Target, an mRNA interferase from Curtobacterium sp. Leaf261: MVIRRGDVHWARLTQTDGLVKRRPVLVVQADRFNRSRIGSVLVVPLTSNTAAGEYPGNVFVPSSVSGLARDSVVTTPEVRSLQRHEVDERIAELPLSLVRDVDRGLRLVLGL

Starting design, a 67-residue minibinder: RMTEEEYQRELASLRRNFAQNLEDFEQSLKEMGLDPAKARREFERYKRHKEKQLQRTIEQLERELNS

Predicted complex (target, then binder):
Amino acid sequence: MVIRRGDVHWARLTQTDGLVKRRPVLVVQADRFNRSRIGSVLVVPLTSNTAAGEYPGNVFVPSSVSGLARDSVVTTPEVRSLQRHEVDERIAELPLSLVRDVDRGLRLVLGL
Amino acid sequence: RMTEEEYQRELASLRRNFAQNLEDFEQSLKEMGLDPAKARREFERYKRHKEKQLQRTIEQLERELNS
């Protein structure tokens, strides 16, 4: 399976209650690392809680752009490291404008 | 503590980025070939979120200026 920065995938994530659930995630790991033998992938989950899009650094994503059933928000502070086998099928490729918006959000929340 | 000059520079940057984000996203919607009415609705939803986000960010800067 090909993993590219800016693609939305289903993934198996451990929730705060300890349960593992399938959630949509945005790949934020640089493609140089995605093409390497590294076993991990850096991702940011998307939430259907659209009020989260009002927080600085987060990015609102309309459903027609994400390929998901509902509008969502990329929650940039919630960077996760997953194993490659925890990343499932690709849903969509985000347009470059939203990837750049996420880049700005990541720089903000990471203090870069 | 943030100075008035730093605040004005950050505010100007936030406003430029806001305008650029809207232009870039609108262009992306045109390139996707969505139905024009749907594209307008998608753009307006995105714009409303960016407006509220900008307001929150400015409020944070104002608190830093006055801290």
């Amino acid at each position: 399976m090909v993993i590219r920065r800016g693609d939305v995938h289903w993934a198996r994530l451990t929730q705060t209650d300890g349960l593992v659930k399938r959630r949509p995630v945005l790949v934020v790991q640089a493609d140089r690392f995605n093409r390497s033998r590294i076993g991990s992938v850096l991702v940011v989950p998307l939430t259907s809680n659209t009020a989260a899009g009002e927080y600085p650094g987060n990015v609102f994503v309309p459903s027609s752009v994400s390929g998901l059933a509902r509008d969502s928000v990329v929650t940039t502070p919630e960077v996760r490291s997953l194993q490659r086998h925890e990343v499932d099928e690709r849903i969509a490729e985000l347009p470059l404008s939203l990837v750049r918006d996420v880049d700005r959000g990541l720089r903000l929340v990471l203090g870069l | 503590r943030m100075t008035e000059e730093e605040y004005q520079r950050e505010l100007a940057s936030l406003r430029r980025n806001f305008a650029q984000n809207l232009e870039d996203f609108e262009q992306s919607l045109k390139e996707m070939g969505l139905d024009p009415a749907k594209a307008r609705r998608e753009f307006e939803r995105y714009k409303r979120h960016k407006e509220k986000q900008l307001q929150r960010t400015i409020e944070q800067l104002e608190r830093e200026l006055n801290s």

The site combines the target's loop around Tyr55 and Pro56, a hydrophobic patch of Phe60, Pro62, Val65 and Leu98, and charged residues including Glu54, Asp71, Arg100, Asp101 and Arg104. The binder lays two helices across it. All structures and changes in binding described here are computed, not measured. Each step mutates the parent sequence, meaning the best binder up to that point.

## Step 1

What happens when p.Gln20Glu and p.Arg45Lys are made together?

The modelled interaction gets much stronger, and this variant becomes the parent sequence. In the binder's second helix, Lys45 rests on target Phe60 and forms a salt bridge with target Asp71, just as arginine does. Position 20, in the first helix, has no steady contact before or after. Binder Glu42 adds a hydrogen bond to the backbone of target Ser64, but such small differences hardly explain the size of the gain, and neither mutation can be credited alone.

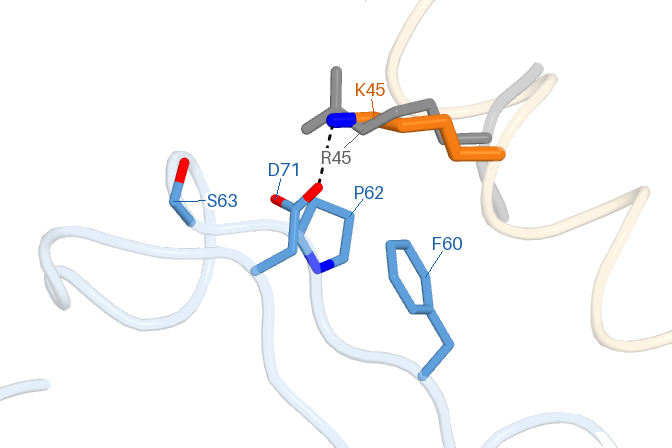
The p.Arg45Lys mutation near target Phe60, Pro62 and Asp71, with the old side chain gray, the new one orange and target residues blue. Here and below, any dashes link polar atoms that lie close in one sampled model; only those that persist from model to model count as bonds in the text.

## Step 2

How does the binder fare with p.Asp24Asn, p.Glu42Arg, p.Lys52Tyr and p.Arg56Ile?

The set is predicted to be damaging and is dropped. Binder position 24 gives up its salt bridge to target Arg100, and positions 52 and 56 give up theirs to target Glu54. Binder Arg42 holds none of glutamate's contacts with target Pro62 and Ser64. The pose shifts, taking binder Phe25 off target Val65 and Leu98, so the loss may reflect the whole rearrangement.

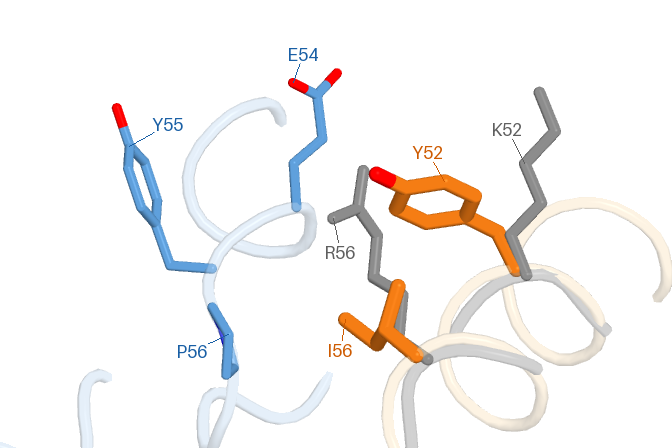
Target Glu54, Tyr55 and Pro56 beside p.Arg56Ile and p.Lys52Tyr, with the old binder laid onto the new pose.

## Step 3

What does p.Lys52Arg do by itself?

It is predicted to be tolerated, with no real gain, and the parent sequence stays. Either side chain lies against target Glu54 and pairs with its charge, so the two long, positive residues appear interchangeable here.

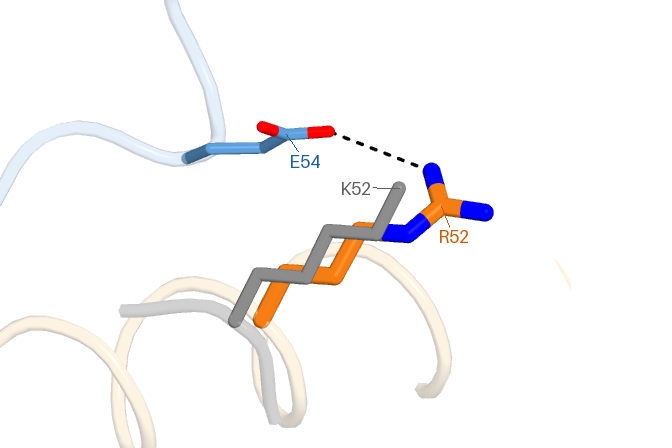
The p.Lys52Arg mutation next to target Glu54.

## Step 4

What is the effect of p.Tyr46Leu, in the second helix?

The result is a large predicted loss, and tyrosine is retained. Binder Tyr46 packs against target Phe60 and Leu98 and hydrogen-bonds to target Asp101. Leucine touches target Phe60 and Pro62 but loses the other two partners. This position probably needs both the reach of the ring and the hydroxyl at its tip.

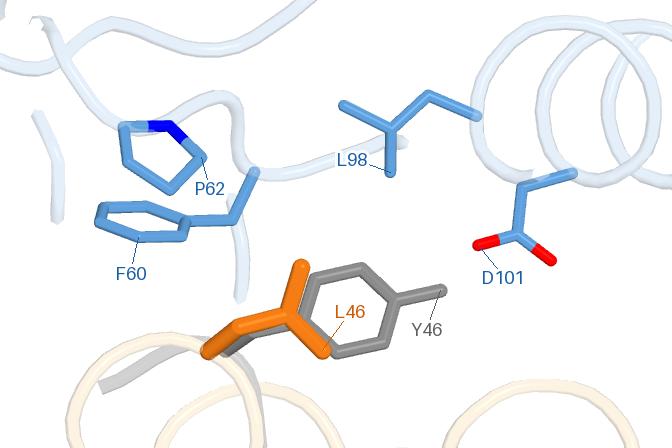
The p.Tyr46Leu mutation among target Phe60, Pro62, Leu98 and Asp101.

## Step 5

What follows from pairing p.Met32Val with p.Tyr46His?

The modelled interaction gets much weaker, so neither is kept. Binder Val32 only grazes target Val65, on which methionine rests, and binder His46 scarcely reaches target Phe60, Leu98 or Asp101. Both replacements are shorter and probably leave gaps. The blame cannot be divided, although the result agrees with the need for reach suggested by leucine at 46.

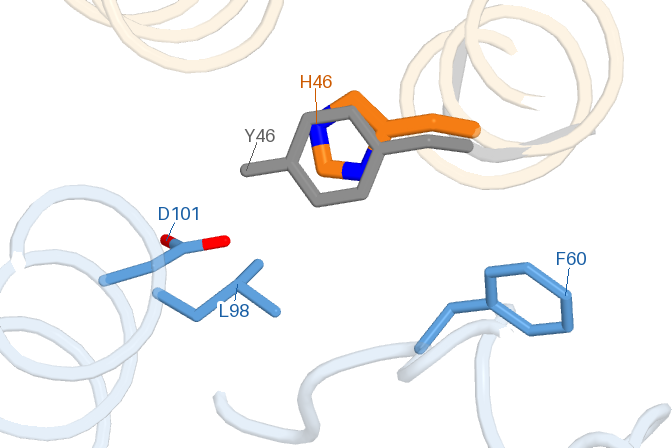
Target Phe60, Leu98 and Asp101 around p.Tyr46His.

## Step 6

How do p.Asp24Gly, p.His49Leu, p.Lys50Ala and p.Arg56Ile act together?

They are predicted to be severely damaging and are discarded. No reliable bound arrangement emerges, so the new contacts are unknown. In the parent sequence, binder Asp24, Lys50 and Arg56 form salt bridges with target Arg100, Asp101 and Glu54, respectively, while binder His49 hydrogen-bonds to the backbone of target Thr50. Removing so many polar links at once may be too much, but no single cause is identifiable.

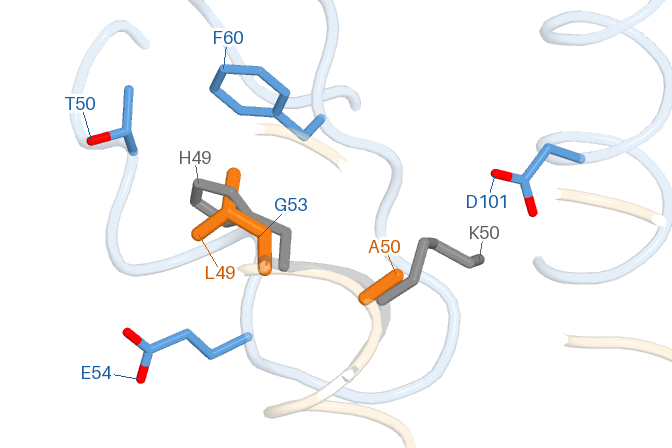
The p.His49Leu and p.Lys50Ala mutations near target Thr50, Phe60 and Asp101, with the variant laid onto the earlier design's pose.

## Step 7

What comes of p.Asn21Ser, in the first helix?

This mutation is predicted to be advantageous and enters the parent sequence. Binder Asn21 at this stage hydrogen-bonds only to target Arg104, whereas serine bonds to both target Asp101 and Arg104. A compact hydroxyl can donate and accept hydrogen bonds, which plausibly suits a spot beside opposite charges. Binder Asn17 also settles against target Arg104.

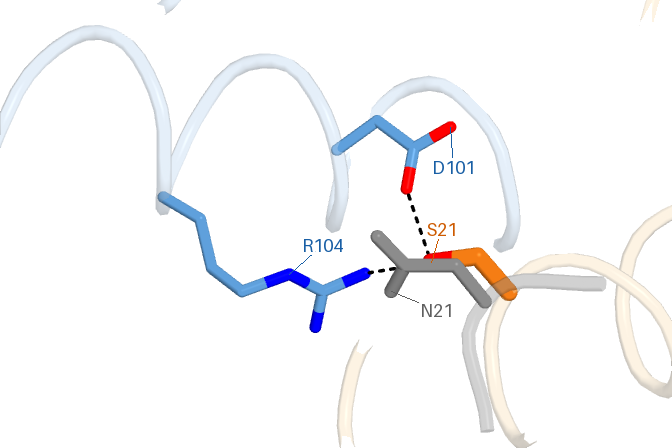
The p.Asn21Ser mutation beside target Asp101 and Arg104.

## Step 8

What is the outcome of p.Ser28Ile, p.Glu42Ala, p.Lys52Arg and p.Arg56Gln?

A large predicted loss leaves the parent sequence unchanged. Binder Ile28 cannot make serine's hydrogen bond to target Ser97, and binder Ala42 loses touch with target Pro62 and Ser64. Binder Arg52 leaves target Glu54, while Gln56 bonds to that residue's backbone without the salt bridge. The pose moves, and binder Ser21 loses its hydrogen bonds. Arginine at 52 is tolerated alone in step 3, so suspicion falls mainly on the other mutations.

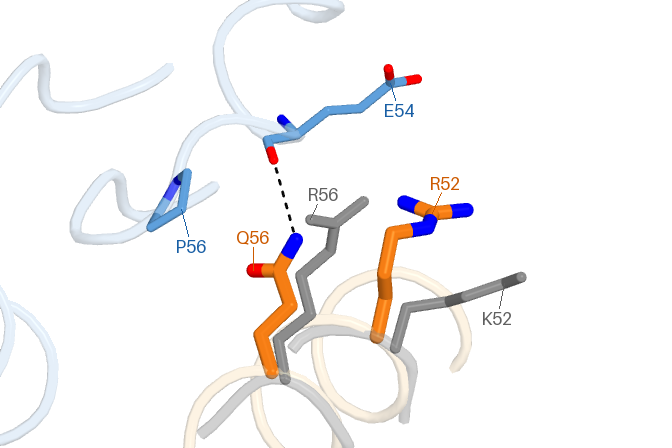
Target Glu54 and Pro56 with p.Arg56Gln and p.Lys52Arg, the old binder laid onto the new pose.

## Step 9

What happens with p.Ser21His, p.Phe25Thr, p.Glu42Asn and p.Gln53Tyr?

The modelled interaction gets far weaker, and none is carried forward. The variant cannot be placed on the target with confidence. It replaces binder Phe25, which covers target Pro62, Val65 and Leu98, along with binder Ser21, Glu42 and Gln53, whose hydrogen bonds are spread across the site. Any of these could contribute.

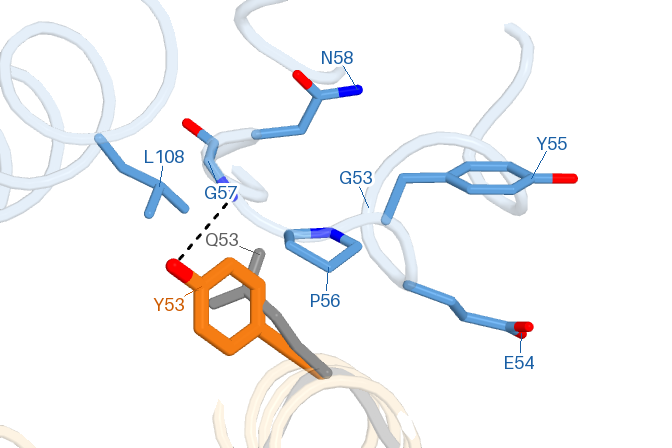
The p.Gln53Tyr mutation by target Gly53 through Asn58 and Leu108.

## Step 10

How does the binder respond to p.Asp24Asn, p.Lys50Phe, p.Lys52Ile and p.Arg56Asn?

The group is predicted to be tolerated, but it does not displace the parent sequence. Binder positions 24, 50 and 56 lose their salt bridges to target Arg100, Asp101 and Glu54. Binder Ile52 still lies against target Glu54, and Asn56 bonds to its backbone. These bridges therefore seem dispensable, perhaps because water competes well for surface charges. Their removal alone is an unlikely explanation for the earlier losses.

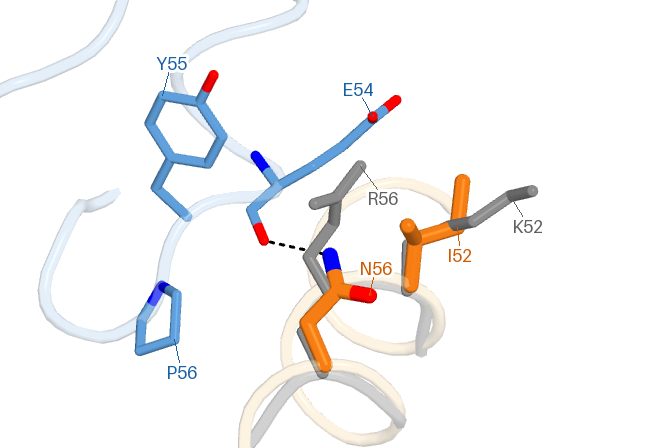
The p.Arg56Asn and p.Lys52Ile mutations alongside target Glu54, Tyr55 and Pro56.

## Step 11

What do p.Phe25Val, p.Leu29Met, p.Leu34Val and p.Gln60Leu do as a set?

They bring a predicted loss and are set aside. Binder Val25 touches target Ser97 and Leu98 but no longer covers Pro62 and Val65, although binder Met29 now reaches that proline. In the binder's loop, Val34 loses leucine's contact with target Ser64. Binder position 60 stays against target Pro56. Thinner coverage of the hydrophobic patch is a plausible cause, though untested by itself.

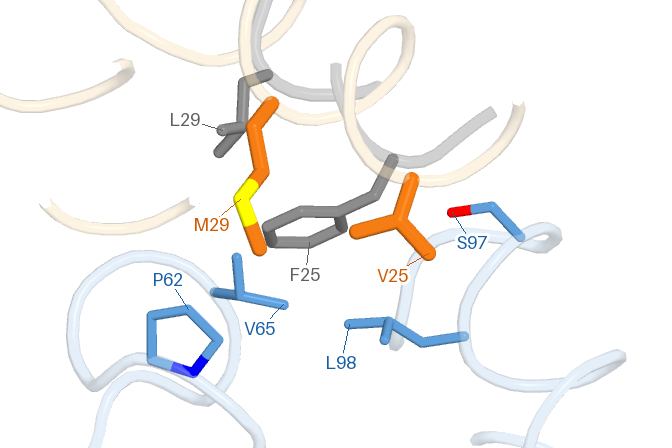
Target Pro62, Val65, Ser97 and Leu98 around p.Phe25Val and p.Leu29Met.

## Step 12

What results from p.Asp24Gln, p.Leu34Arg, p.Lys45Tyr and p.Gln53Ser?

The modelled interaction gets much weaker, and the parent sequence stands. Binder Gln53 hydrogen-bonds to the backbone of target Gly53, Tyr55 and Asn58, a network that serine appears too short to make. Binder Tyr45 stays on target Phe60 but cannot form a salt bridge with Asp71, and binder Gln24 loses the bridge to target Arg100. A new bond from binder Arg34 to the backbone of target Ser64 evidently does not compensate.

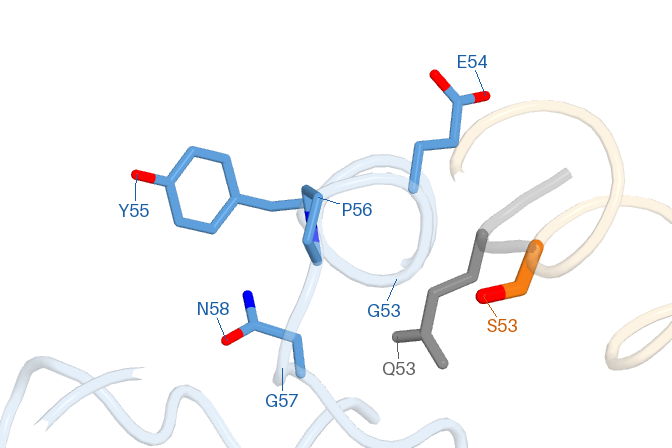
The p.Gln53Ser mutation facing target Gly53 through Asn58.

## Step 13

What does p.Gln53Tyr do on its own?

It is predicted to be strongly damaging, so glutamine remains. Binder Tyr53 lies against target Tyr55, Pro56 and Gly57 and bonds to the backbone of that glycine, but glutamine's network is gone. An amide both donates and accepts hydrogen bonds, and glutamine's seems to fit this loop's backbone in a way that a bulky ring cannot.

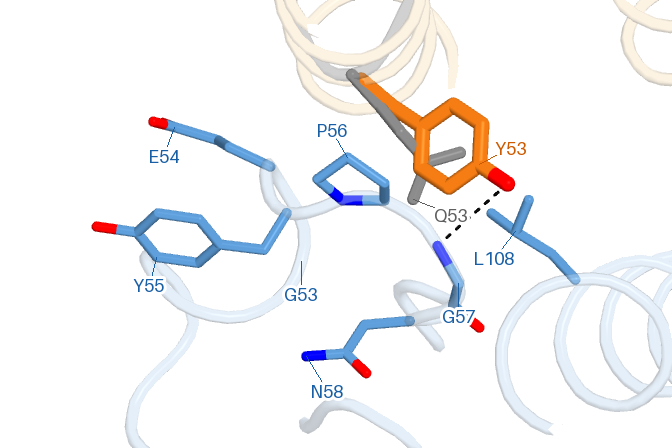
Target Gly53 through Asn58 and Leu108 around p.Gln53Tyr.

## Step 14

How does the combination of p.Arg15Tyr, p.Asp24Gly, p.Glu42Asp and p.Thr57Leu fare?

It yields a predicted gain, and all four join the parent sequence. Binder Asp42 keeps a contact with target Pro62 and a hydrogen bond to Ser64, despite the like charge of target Asp71 nearby. Binder Leu57 offers target Pro56 a more hydrophobic partner than threonine. Binder Gly24 gives up the bridge to target Arg100, while binder Glu20 gains one to target Arg104. Neither residue at binder position 15 makes steady contact. Which mutation drives the gain is unresolved.

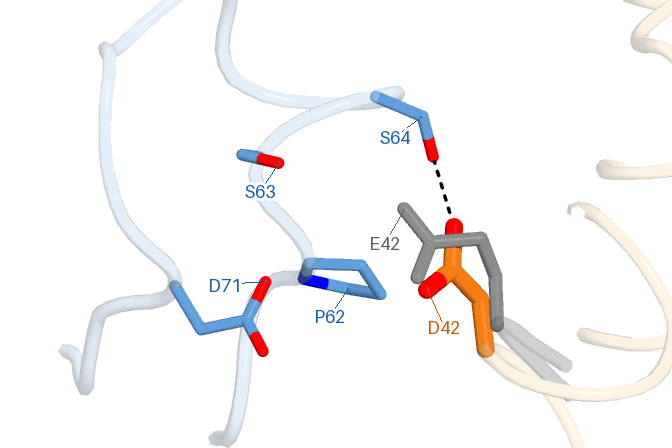
The p.Glu42Asp mutation near target Pro62, Ser64 and Asp71.

## Step 15

What difference does p.Gly24Asn make?

The modelled interaction is essentially unchanged, and glycine stays. Both residues only brush target Ser97 and Arg100, suggesting that binder position 24 contributes little. The bridge from binder Glu20 to target Arg104 disappears without evident cost.

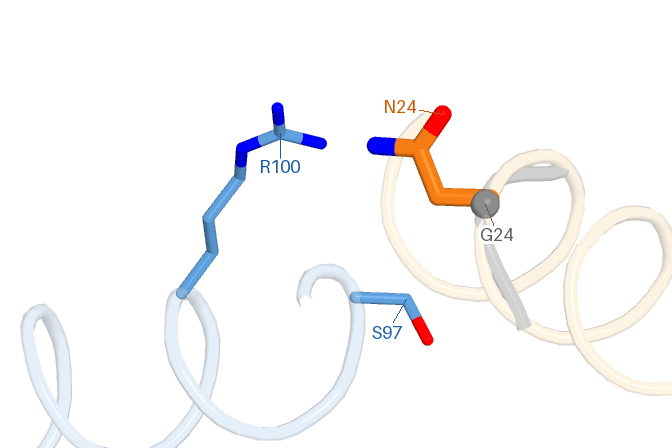
Target Ser97 and Arg100 beside p.Gly24Asn.

## Step 16

What does p.Gln53Tyr do in the current parent sequence?

The modelled interaction gets weaker again, though less sharply, and the mutation is rejected. Tyrosine once more trades the backbone bonds to target Gly53, Tyr55 and Asn58 for a bond to Gly57. Binder His49 regains its bond to the backbone of target Thr50, but glutamine at 53 remains the predicted preference in both backgrounds.

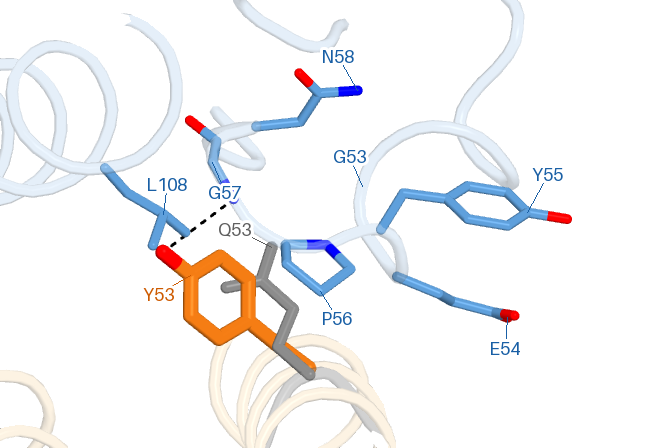
The p.Gln53Tyr mutation against target Gly53 through Asn58, with Leu108 also drawn.

## Step 17

What happens when p.Phe25Ile accompanies p.Asp42Tyr?

The pair causes a large predicted loss and is not kept. Binder Ile25 holds on to target Leu98 but, like valine, misses Pro62 and Val65. Binder Tyr42 lies against target Pro62 and Ser64 without aspartate's hydrogen bond. Either change could be responsible, and removing the like charge near target Asp71 does not rescue the pair.

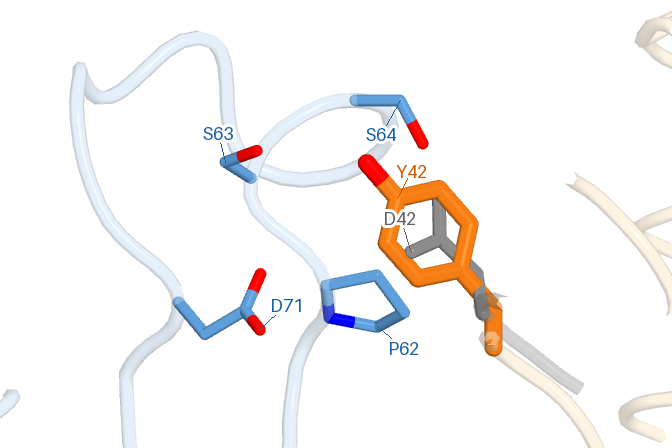
Target Pro62, Ser64 and Asp71 around p.Asp42Tyr.

## Step 18

What is the effect of p.Asn17Asp with p.His49Leu?

The two are predicted to be tolerated, and the parent sequence is retained. Binder Asp17 adds a salt bridge to target Arg104. Binder Leu49 keeps histidine's contacts with target Gly53 and Phe60 while exchanging Thr50 for Glu54. Packing may be all that position 49 needs, although a gain from one mutation could mask a loss from the other.

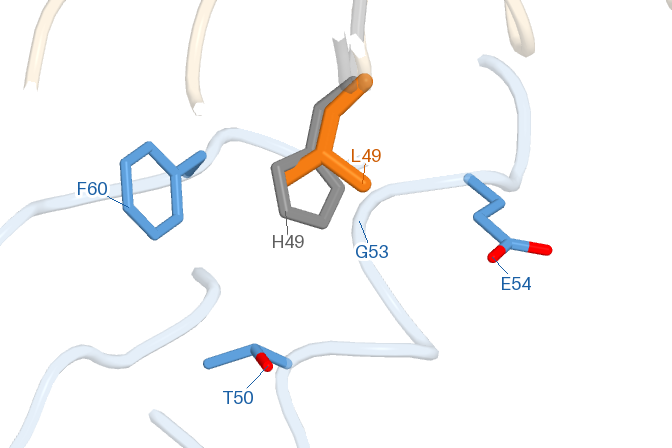
The p.His49Leu mutation among target Thr50, Gly53, Glu54 and Phe60.

## Step 19

How do p.Asn17Gln and p.Arg56Tyr fare together?

There is no appreciable predicted gain or loss, so neither is adopted. Binder Gln17 rests on target Arg104 as asparagine does. Binder Tyr56 keeps contact with target Pro56 but loses arginine's links to Glu54 and Tyr55, again suggesting that this salt bridge is optional.

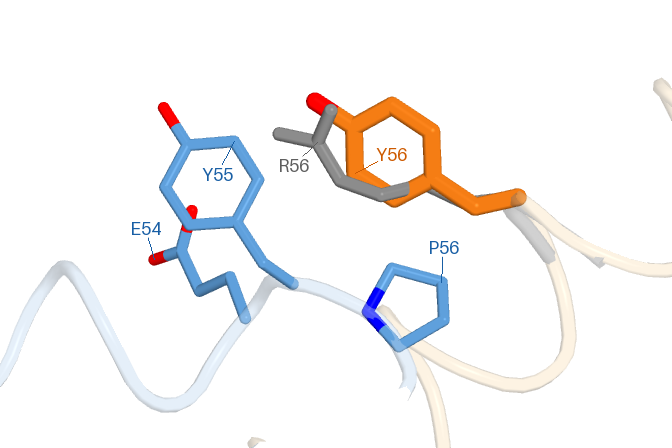
The p.Arg56Tyr mutation beside target Glu54, Tyr55 and Pro56.

## The resulting binder

The best design overall comes from step 14: RMTEEEYQRELASLYRNFAESLEGFEQSLKEMGLDPAKARRDFEKYKRHKEKQLQRLIEQLERELNS

It carries p.Arg15Tyr, p.Gln20Glu, p.Asn21Ser, p.Asp24Gly, p.Glu42Asp, p.Arg45Lys and p.Thr57Leu. Its modelled interaction is much stronger than that of the starting design, and its interface is predicted with confidence.

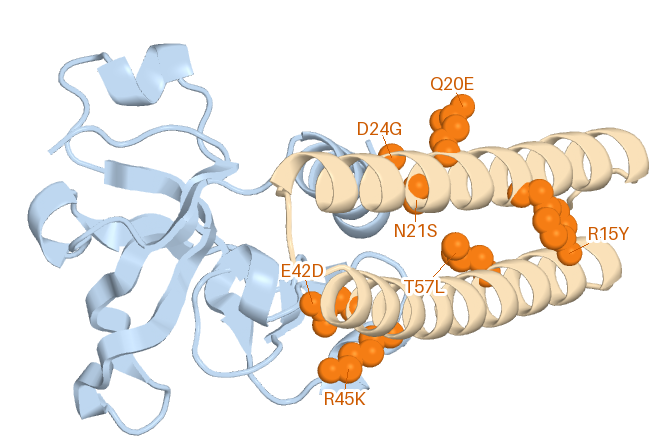
The whole final complex, with the target pale blue, the binder pale orange and side chains that differ from the start as orange spheres.

## What this target wants

The predictions most clearly favor three binder residues, each supported by a mutation made alone. Gln53 supplies an amide to the backbone of the target's loop, Tyr46 spans target Phe60 and Leu98 while bonding to Asp101, and Ser21 places a small hydroxyl by target Asp101 and Arg104.

Combined mutations give less certain support to a large aromatic residue at binder position 25, over target Pro62, Val65 and Leu98, and an acidic side chain at 42 that bonds to target Ser64. They are also consistent with keeping binder Ser28 by target Ser97, binder Met32 on target Val65, and binder Lys45 by target Phe60 and Asp71. Binder positions 17, 24, 49, 50, 52 and 56 appear more permissive, and their salt bridges, where present, seem to add little.

The predictions argue against shortening the binder's side chains at 25 or 46, replacing its amide at 53 with a ring, or sacrificing the hydrogen bond at 42. Overall, they favor a well-covered hydrophobic patch and closely fitted hydrogen bonds over additional charge pairs.